Engineer: What is the target, and where does the antibody sit on it?

Analyst: It is a DUF4325 domain-containing protein from Clostridium. The site spans helices, strands and loops, mixing hydrophobic side chains with charged and polar ones.

Engineer: Here is the target sequence: MKEILVKEVLGVNISAEDAIILKEMMNIDLGNNIVLDFKDIKDVPVAFFSSLLTETICKKGRDYVSEHLVVQNLSDIQAFRRVLLGTSCC

And the starting antibody Fv: VH: QVQLVQSGAEVKETGESLNISCKVSGNSSTNYAISWVRQMPGNGLEWMGRILLYIDYANYRPSFQGHVTISADKSTSTAYLQWRSLKASDTAMYYCARPQSSSSGSYYPNGAFDIWGQGTMVTVSS VL: EIVMTQSPLTLPVTPGAPASISCRSSQSLLDSDGDNELDWYLQKPGQSPQLLIYLASKRASGVPDRFSGSGSGTDFTLKISRVEAEDVGVYYCMQRFNGYDFGQGTRLEIK

Folding the sequences together gives this model.
Amino acid sequence: MKEILVKEVLGVNISAEDAIILKEMMNIDLGNNIVLDFKDIKDVPVAFFSSLLTETICKKGRDYVSEHLVVQNLSDIQAFRRVLLGTSCC
Amino acid sequence: QVQLVQSGAEVKETGESLNISCKVSGNSSTNYAISWVRQMPGNGLEWMGRILLYIDYANYRPSFQGHVTISADKSTSTAYLQWRSLKASDTAMYYCARPQSSSSGSYYPNGAFDIWGQGTMVTVSS
Amino acid sequence: EIVMTQSPLTLPVTPGAPASISCRSSQSLLDSDGDNELDWYLQKPGQSPQLLIYLASKRASGVPDRFSGSGSGTDFTLKISRVEAEDVGVYYCMQRFNGYDFGQGTRLEIK
Repeated sequence: MKEILVKEVLGVNISAEDAIILKEMMNIDLGNNIVLDFKDIKDVPVAFFSSLLTETICKKGRDYVSEHLVVQNLSDIQAFRRVLLGTSCC
Repeated sequence: QVQLVQSGAEVKETGESLNISCKVSGNSSTNYAISWVRQMPGNGLEWMGRILLYIDYANYRPSFQGHVTISADKSTSTAYLQWRSLKASDTAMYYCARPQSSSSGSYYPNGAFDIWGQGTMVTVSS
Repeated sequence: EIVMTQSPLTLPVTPGAPASISCRSSQSLLDSDGDNELDWYLQKPGQSPQLLIYLASKRASGVPDRFSGSGSGTDFTLKISRVEAEDVGVYYCMQRFNGYDFGQGTRLEIK
């Protein structure tokens, strides 16, 4: 299991483009178990989670992502939930 | 200390509905997964599925998809396993189980099951 | 699904003797962090399962030193250095690399 403190990787001001950096660190497609800790980050755009997760959801399925990725200290869990549960592939 | 306390034994007939519960005690509003595990008489353990409480999302073993419903009520820290129409083959012991947490309090859904409920025996007669 | 195969299915042991249980998976359980996603459980008669070993070799809290786990990839072993009467029950391996799958169980008996 790998725990990532997001502010140490991306800083506290998150844009959608930053997702590529974090996605490469996670290696979630290779069976890694990941905890993303959003401590001290107030706003995370929905587009960030879309950029982070859409490819893996489409390749491996949302059940796989829900099993291998947990978010902590996210001020708006609905942004994450909306992407995880609402992503359409095709 | 965290405990999983399950509802009592059930004796039912085929075609009846059933809802059994698993309450997490000693733990306020945690973002855990609760898994359900079936043990048919004289047989081994079989993972059925889990509920991810923090996003209210259930994963199922494909063989159980559509046969049972797994849900939770976060306000009471209770997970549920539900049947709309019981079959005789549903006669089994049902356990709930919680995945490990790290010493830092981090949890992930596919952890080892370090805490188990006491089991709920379900008997379904035809 | 990953098929988990245990051997033997029944293990009669003289009190005080060592015991060894094998578990084989249909695919590797070694993740990219170098952890083997395999656990061992004991279900004593009339009881819920209890965790013995996690990540192939780590003892759970309160588990006696006589229990040890080893192996990597697809082949894993649980060893009990000196079997005691309280060790009677059914031992299960479980993979958690992708979903959860249990082995069929090994019943340890005192002869």

Analyst: Numbering is sequential along each chain. HC and LC mark the antibody's heavy and light chains, and residues without a chain label are the target's. All structures are predicted, and every verdict on binding is computed from them rather than measured.

Engineer: The first mutant pairs HC Arg50Asn with HC Leu52Arg in CDR-H2. HC Arg50 forms a salt bridge with Glu67, and HC Leu52 rests against Ser66. What happens?

Analyst: It scores below the parent sequence, meaning the best design so far. HC Asn50 hydrogen-bonds to Glu67 and HC Arg52 to the Ser66 backbone, while HC Tyr54 loses Val70 and Phe80. Losing the salt bridge and that packing may outweigh the new bonds.

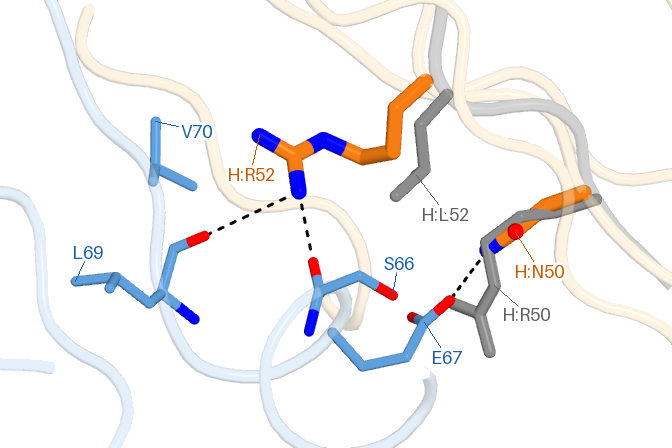
HC Arg50Asn and HC Leu52Arg, with old side chains gray and new ones orange, beside target Ser66, Glu67, Leu69 and Val70 in blue. Throughout, dashed lines are the polar contacts of just the one model drawn; only those that persist from model to model count as bonds in the text.

Engineer: What about HC Tyr57Asn? This CDR-H2 tyrosine touches Arg62, Asp63, Ser66 and Leu85, and hydrogen-bonds to Asp63.

Analyst: The modelled interaction gets much weaker, and no reliable pose emerges. Asparagine is probably too short to span those helical residues.

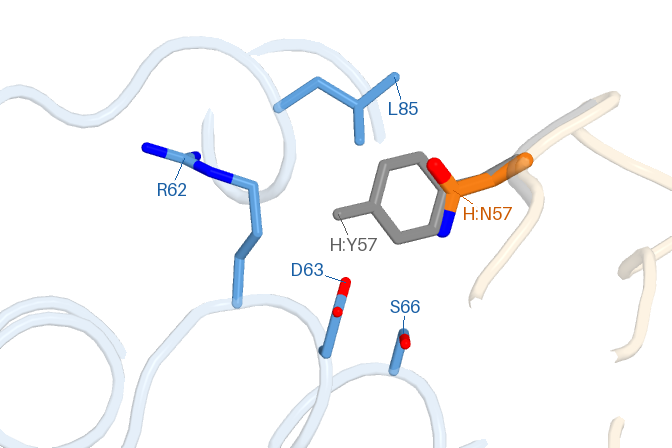
HC Tyr57Asn laid onto the parent's pose, with target Arg62, Asp63, Ser66 and Leu85.

Engineer: And HC Leu52Arg alone, at the Ser66 contact?

Analyst: It comes out far behind in the prediction, with the antibody's placement uncertain. It does less harm alongside HC Arg50Asn, so two nearby arginines may crowd or repel each other.

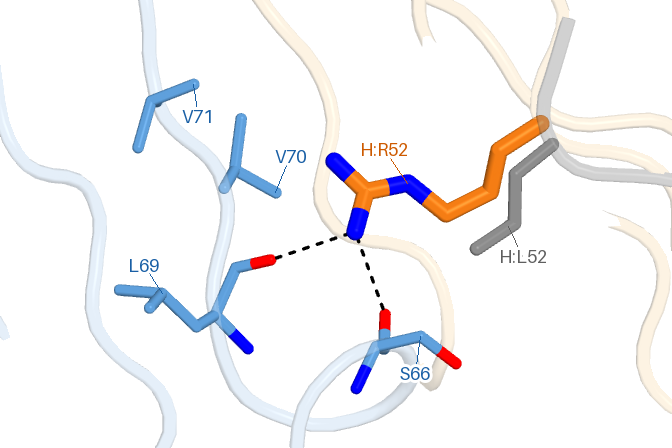
HC Leu52Arg with target Ser66, Leu69, Val70 and Val71.

Engineer: HC Tyr54, also in CDR-H2, lies against Val70, Ile77 and Phe80. How does HC Tyr54Arg fare?

Analyst: It is expected to reduce affinity sharply. There is no dependable structure to inspect, but a charged group likely suits this hydrophobic patch poorly.

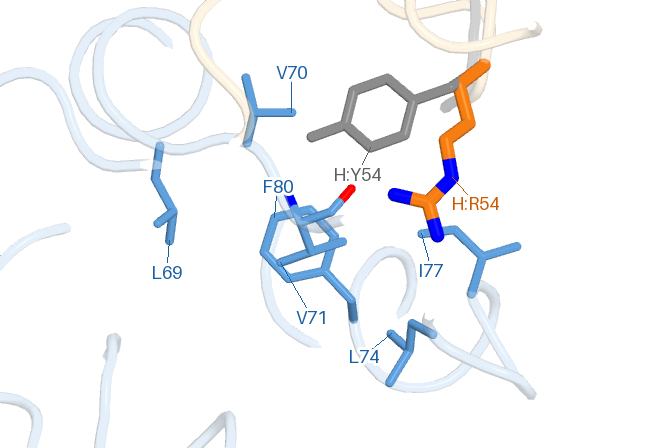
HC Tyr54Arg laid onto the parent's pose, near target Val70, Ile77 and Phe80.

Engineer: Suppose HC Tyr57Lys replaces the ring beside Asp63, while HC Ser104Lys changes a CDR-H3 serine that only grazes Glu3.

Analyst: The pair is computed to be strongly unfavorable and yields no trustworthy pose. Nearby acidic residues apparently aren't enough to make these lysines welcome, though this mutant cannot apportion the blame.

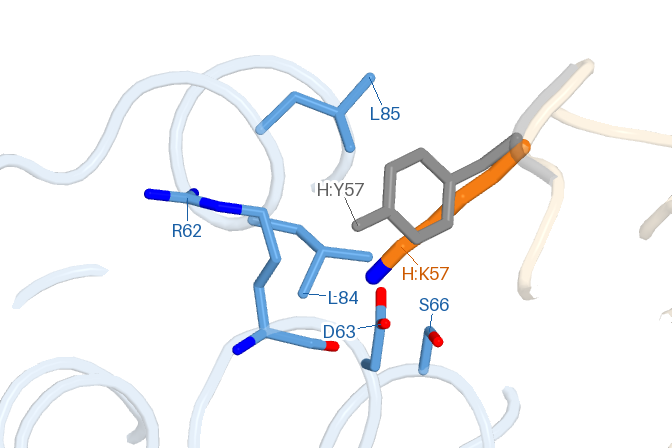
HC Tyr57Lys laid onto the parent's pose, with target Arg62, Asp63, Ser66, Leu84 and Leu85.

Engineer: In CDR-L1, LC Ser32 hydrogen-bonds to the target's Asn32. What does LC Ser32Gly do?

Analyst: It is expected to enhance affinity, and this mutant becomes the parent sequence. The glycine's backbone hydrogen-bonds to Asn32 and to the Leu30 backbone. Beside it, LC Asp31 now touches Gly31 and the LC Asp33 backbone bonds to Asn32, although CDR-H2 loses some packing. Glycine's small size and flexibility probably let the antibody and target loops settle closer together.

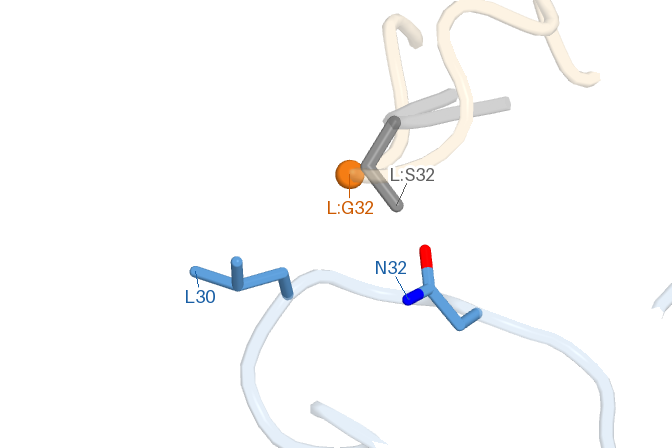
LC Ser32Gly with target Leu30 and Asn32.

Engineer: Next come HC Ser106Val in CDR-H3 and LC Glu37Asp in CDR-L1. The serine hydrogen-bonds to Gln72, the glutamate to Asn33.

Analyst: Predicted affinity is about unchanged, so neither is kept. The valine nestles against Val35, Val70 and Gln72, while the shorter aspartate has no lasting target contact. Added packing may offset the lost hydrogen bonds.

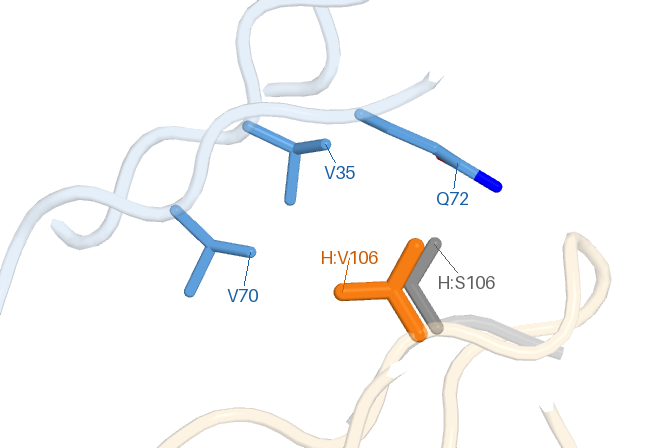
HC Ser106Val with target Val35, Val70 and Gln72.

Engineer: How about HC Tyr57Gln? Here the tyrosine touches Arg62, Ser66 and Leu85 and bonds to Asp63.

Analyst: The modelled interaction gets weaker. Glutamine retains only Leu85, and neighbouring HC Asp56 loses its backbone bond to Arg81. A slender amide seems unable to replace the ring's broad surface.

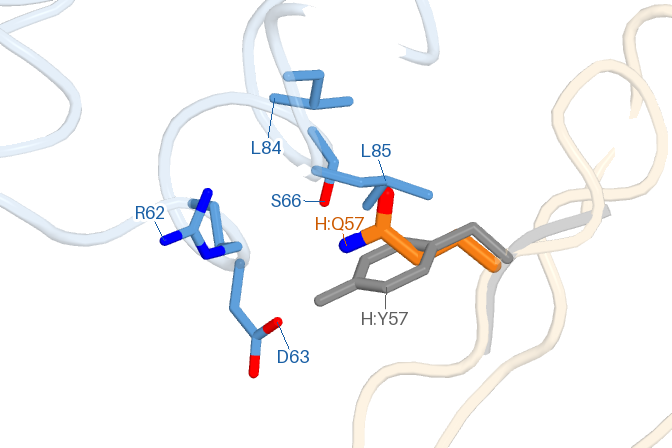
HC Tyr57Gln with target Arg62, Asp63, Ser66, Leu84 and Leu85.

Engineer: Consider HC Ile55Asp with LC Gly32Val. The CDR-H2 isoleucine contacts Ile77, Phe80 and Arg81, and the glycine bonds to Leu30 and Asn32.

Analyst: That mutant scores far below the parent sequence, with no convincing docked arrangement. Charge against a hydrophobic patch could be responsible, as could a branched side chain in a close-fitting loop.

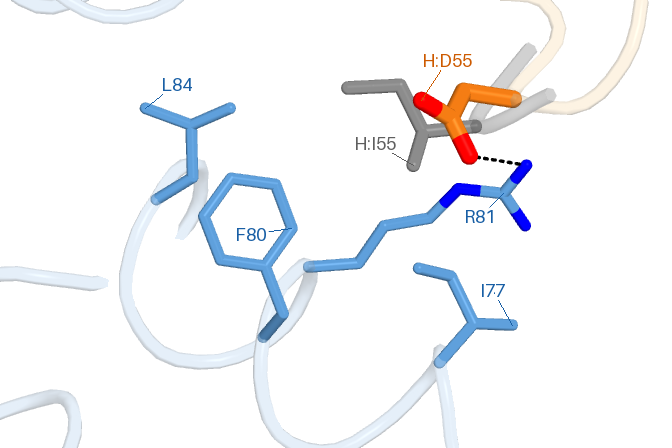
HC Ile55Asp with target Ile77, Phe80, Arg81 and Leu84.

Engineer: What if that isoleucine changes through HC Ile55Val, together with HC Ser103Asp at a CDR-H3 position lacking stable target contact?

Analyst: The pair comes out behind in the prediction. Valine keeps the same partners and the aspartate finds none, but hydrogen bonds from HC Asp56 to Arg81 and HC Asn110 to Asn33 disappear. The contacts don't reveal which mutation is responsible.

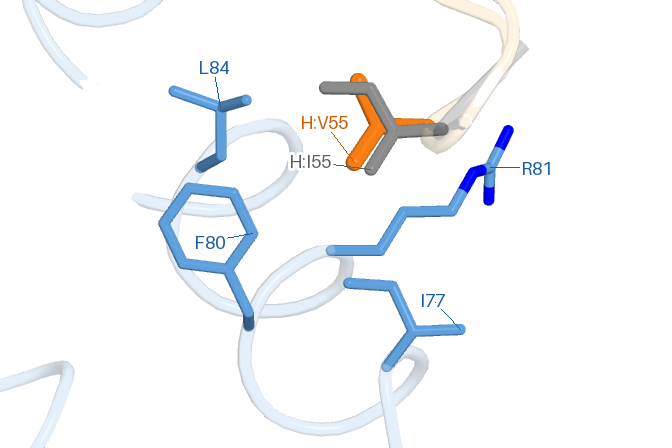
HC Ile55Val with target Ile77, Phe80, Arg81 and Leu84.

Engineer: Now take HC Tyr108Ile and LC Lys58Asn. The CDR-H3 tyrosine leans on Met1 and Asn33, while the CDR-L2 lysine has no consistent partner.

Analyst: Together they are computed to be favorable, and both enter the parent sequence. HC Ile108 keeps only Met1, and LC Asn58 remains unengaged. Next door, HC Pro109 trades Glu67 for Asn33, Val35 and His68, while HC Asn110 loses its Asn33 bond. The smaller side chain may let CDR-H3 reseat, but neither mutation can take sole credit.

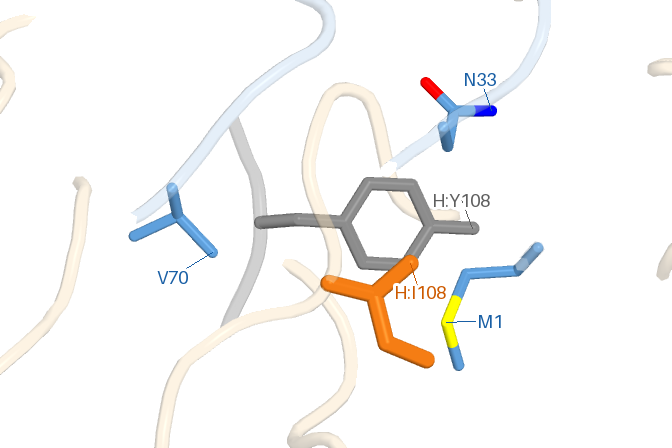
HC Tyr108Ile with target Met1, Asn33 and Val70.

Engineer: What about HC Leu52Ile plus HC Pro109Ile? The leucine meets Ser66, and the proline now touches Asn33, Val35, His68, Leu69 and Val70.

Analyst: The modelled interaction gets stronger, and both are carried forward. HC Ile52 stays on Ser66, while HC Ile109 sits against Glu67 and Val70. Some contacts elsewhere vanish, including the backbone bond between HC Asn110 and Glu67, so the contacts don't readily explain the gain. A better fit of the branched side chains is one possibility.

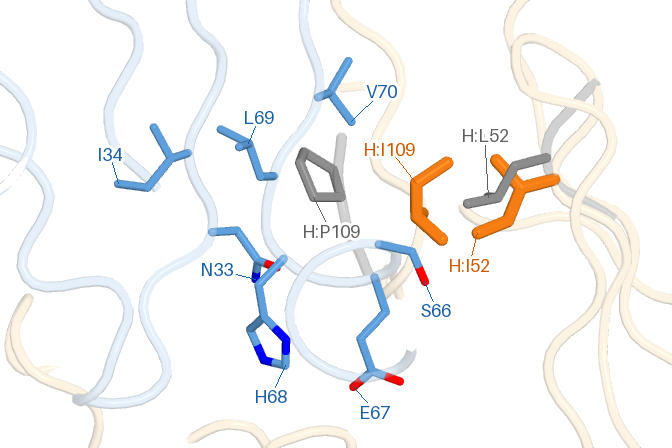
HC Leu52Ile and HC Pro109Ile near target Asn33, Ser66, Glu67, His68 and Val70.

Engineer: Within CDR-H3, HC Ser102 touches Met1, and HC Ile109 has Glu67 and Val70. How do HC Ser102His and HC Ile109Arg fare together?

Analyst: They are expected to reduce affinity greatly, and the complex cannot be placed with confidence. Arginine may fit poorly against Val70, or histidine may crowd Met1.

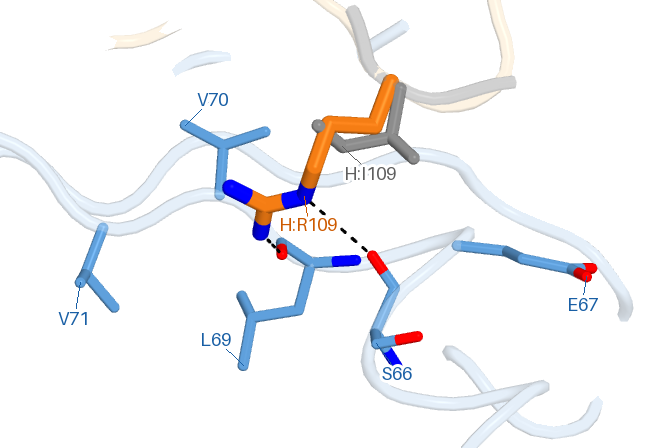
HC Ile109Arg with target Ser66, Glu67, Leu69, Val70 and Val71.

Engineer: And HC Ser104Gly with LC Asn98Phe? The serine now hydrogen-bonds to Glu3, and the CDR-L3 asparagine lies against Tyr64.

Analyst: The mutant scores about level with the parent sequence, which stays. Phenylalanine reaches Asp63 as well as Tyr64, but glycine gives up Glu3, and LC Asp33 loses a salt bridge to Lys2. Gains and losses plausibly cancel.

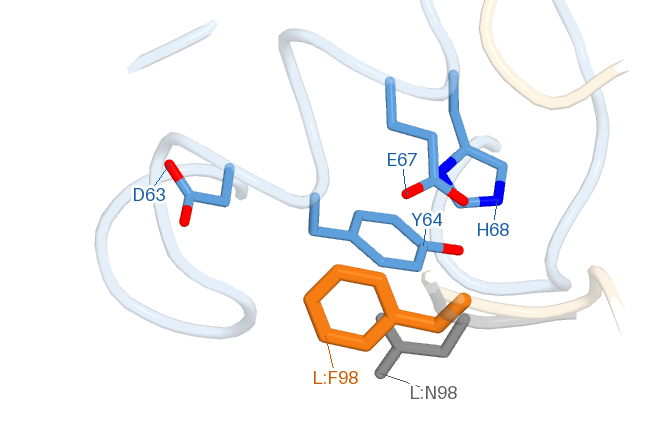
LC Asn98Phe with target Asp63, Tyr64, Glu67 and His68.

Engineer: What does HC Tyr57Lys do by itself? The tyrosine contacts Arg62, Asp63, Ser66 and Leu85.

Analyst: It falls far behind in the prediction, leaving no credible pose. Lysine could in principle pair with Asp63, but as with asparagine and glutamine, losing the ring appears to matter more.

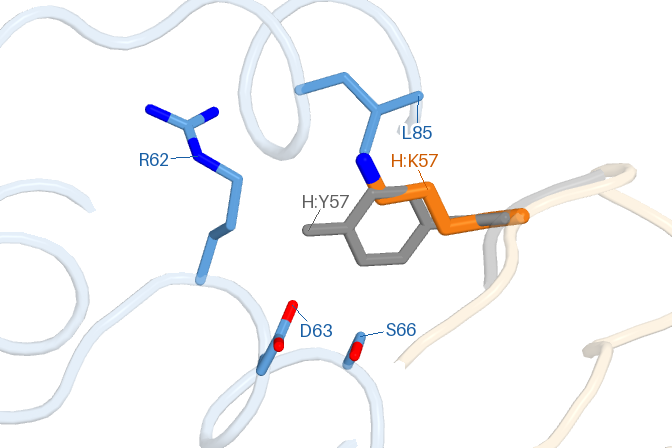
HC Tyr57Lys laid onto the parent's pose, with target Arg62, Asp63, Ser66 and Leu85.

Engineer: And HC Ile55Asp by itself? The isoleucine currently rests on Phe80 and Arg81, with a backbone bond to the latter.

Analyst: It is computed to be highly unfavorable. Aspartate keeps the Arg81 interactions but loses Phe80 and gains no salt bridge. This position seems to need hydrophobic bulk despite the positive charge nearby.

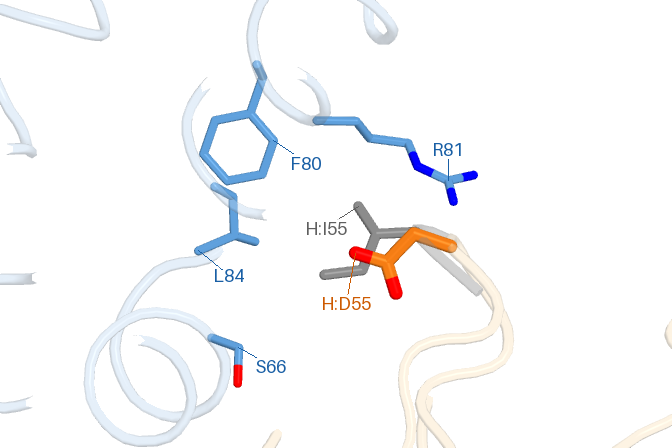
HC Ile55Asp with target Ser66, Phe80, Arg81 and Leu84.

Engineer: How about HC Tyr54His with LC Gly32Leu? The tyrosine touches Val70 and Ile77 and bonds to the Val71 backbone, while the glycine bonds to Leu30 and Asn32.

Analyst: The modelled interaction gets far weaker. Histidine retains only Ile77. Leucine touches Asn27, Leu30 and Asn32, but the backbone hydrogen bonds are gone. Either loss could account for the drop.

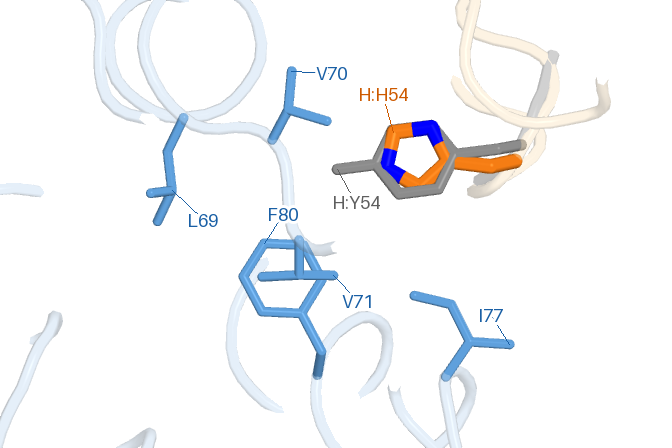
HC Tyr54His with target Leu69, Val70, Val71, Ile77 and Phe80.

Engineer: Which design is best overall?

Analyst: The one carrying HC Leu52Ile, HC Tyr108Ile, HC Pro109Ile, LC Ser32Gly and LC Lys58Asn. It scores far above the starting design, and its interface is predicted with confidence. Its sequence is: VH: QVQLVQSGAEVKETGESLNISCKVSGNSSTNYAISWVRQMPGNGLEWMGRIILYIDYANYRPSFQGHVTISADKSTSTAYLQWRSLKASDTAMYYCARPQSSSSGSYIINGAFDIWGQGTMVTVSS VL: EIVMTQSPLTLPVTPGAPASISCRSSQSLLDGDGDNELDWYLQKPGQSPQLLIYLASNRASGVPDRFSGSGSGTDFTLKISRVEAEDVGVYYCMQRFNGYDFGQGTRLEIK

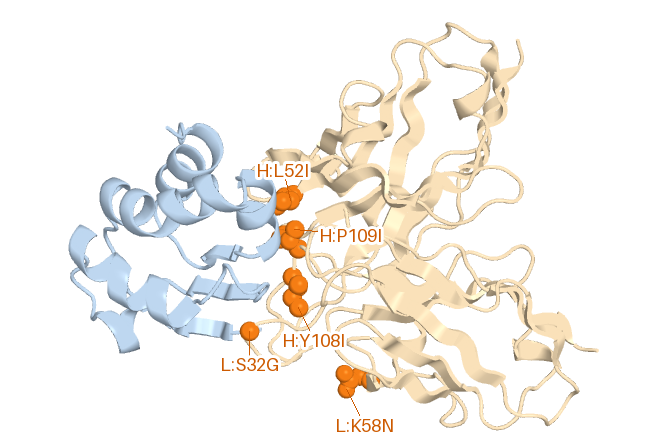
The whole final complex, with the target pale blue, the antibody pale orange and side chains that differ from the start as orange spheres.

Engineer: So what does this target want from a binder?

Analyst: The predictions favor an aromatic and hydrophobic CDR-H2. HC Tyr57 spans Arg62, Asp63, Ser66 and Leu85, HC Tyr54 covers Val70 and Ile77, and HC Ile55 meets Phe80 and Arg81. Beside them, an aliphatic residue at HC position 52 sits on Ser66, and HC Arg50 pairs with Glu67.

In CDR-L1 they favor glycine at LC position 32, whose backbone bonds to the target loop at Leu30 and Asn32. In CDR-H3 they lean toward isoleucines at HC positions 108 and 109, against Met1 and Val70 respectively, though each arrives with a second mutation.

They disfavor trading the HC Tyr57 ring for an amide or lysine, and putting arginine at HC position 52 or 54 or aspartate at HC position 55. Bulk at LC position 32 and arginine at HC position 109 are also suspect, on evidence from paired mutations only. Across these models, a nearby opposite charge on the target is a poor reason to give up hydrophobic packing.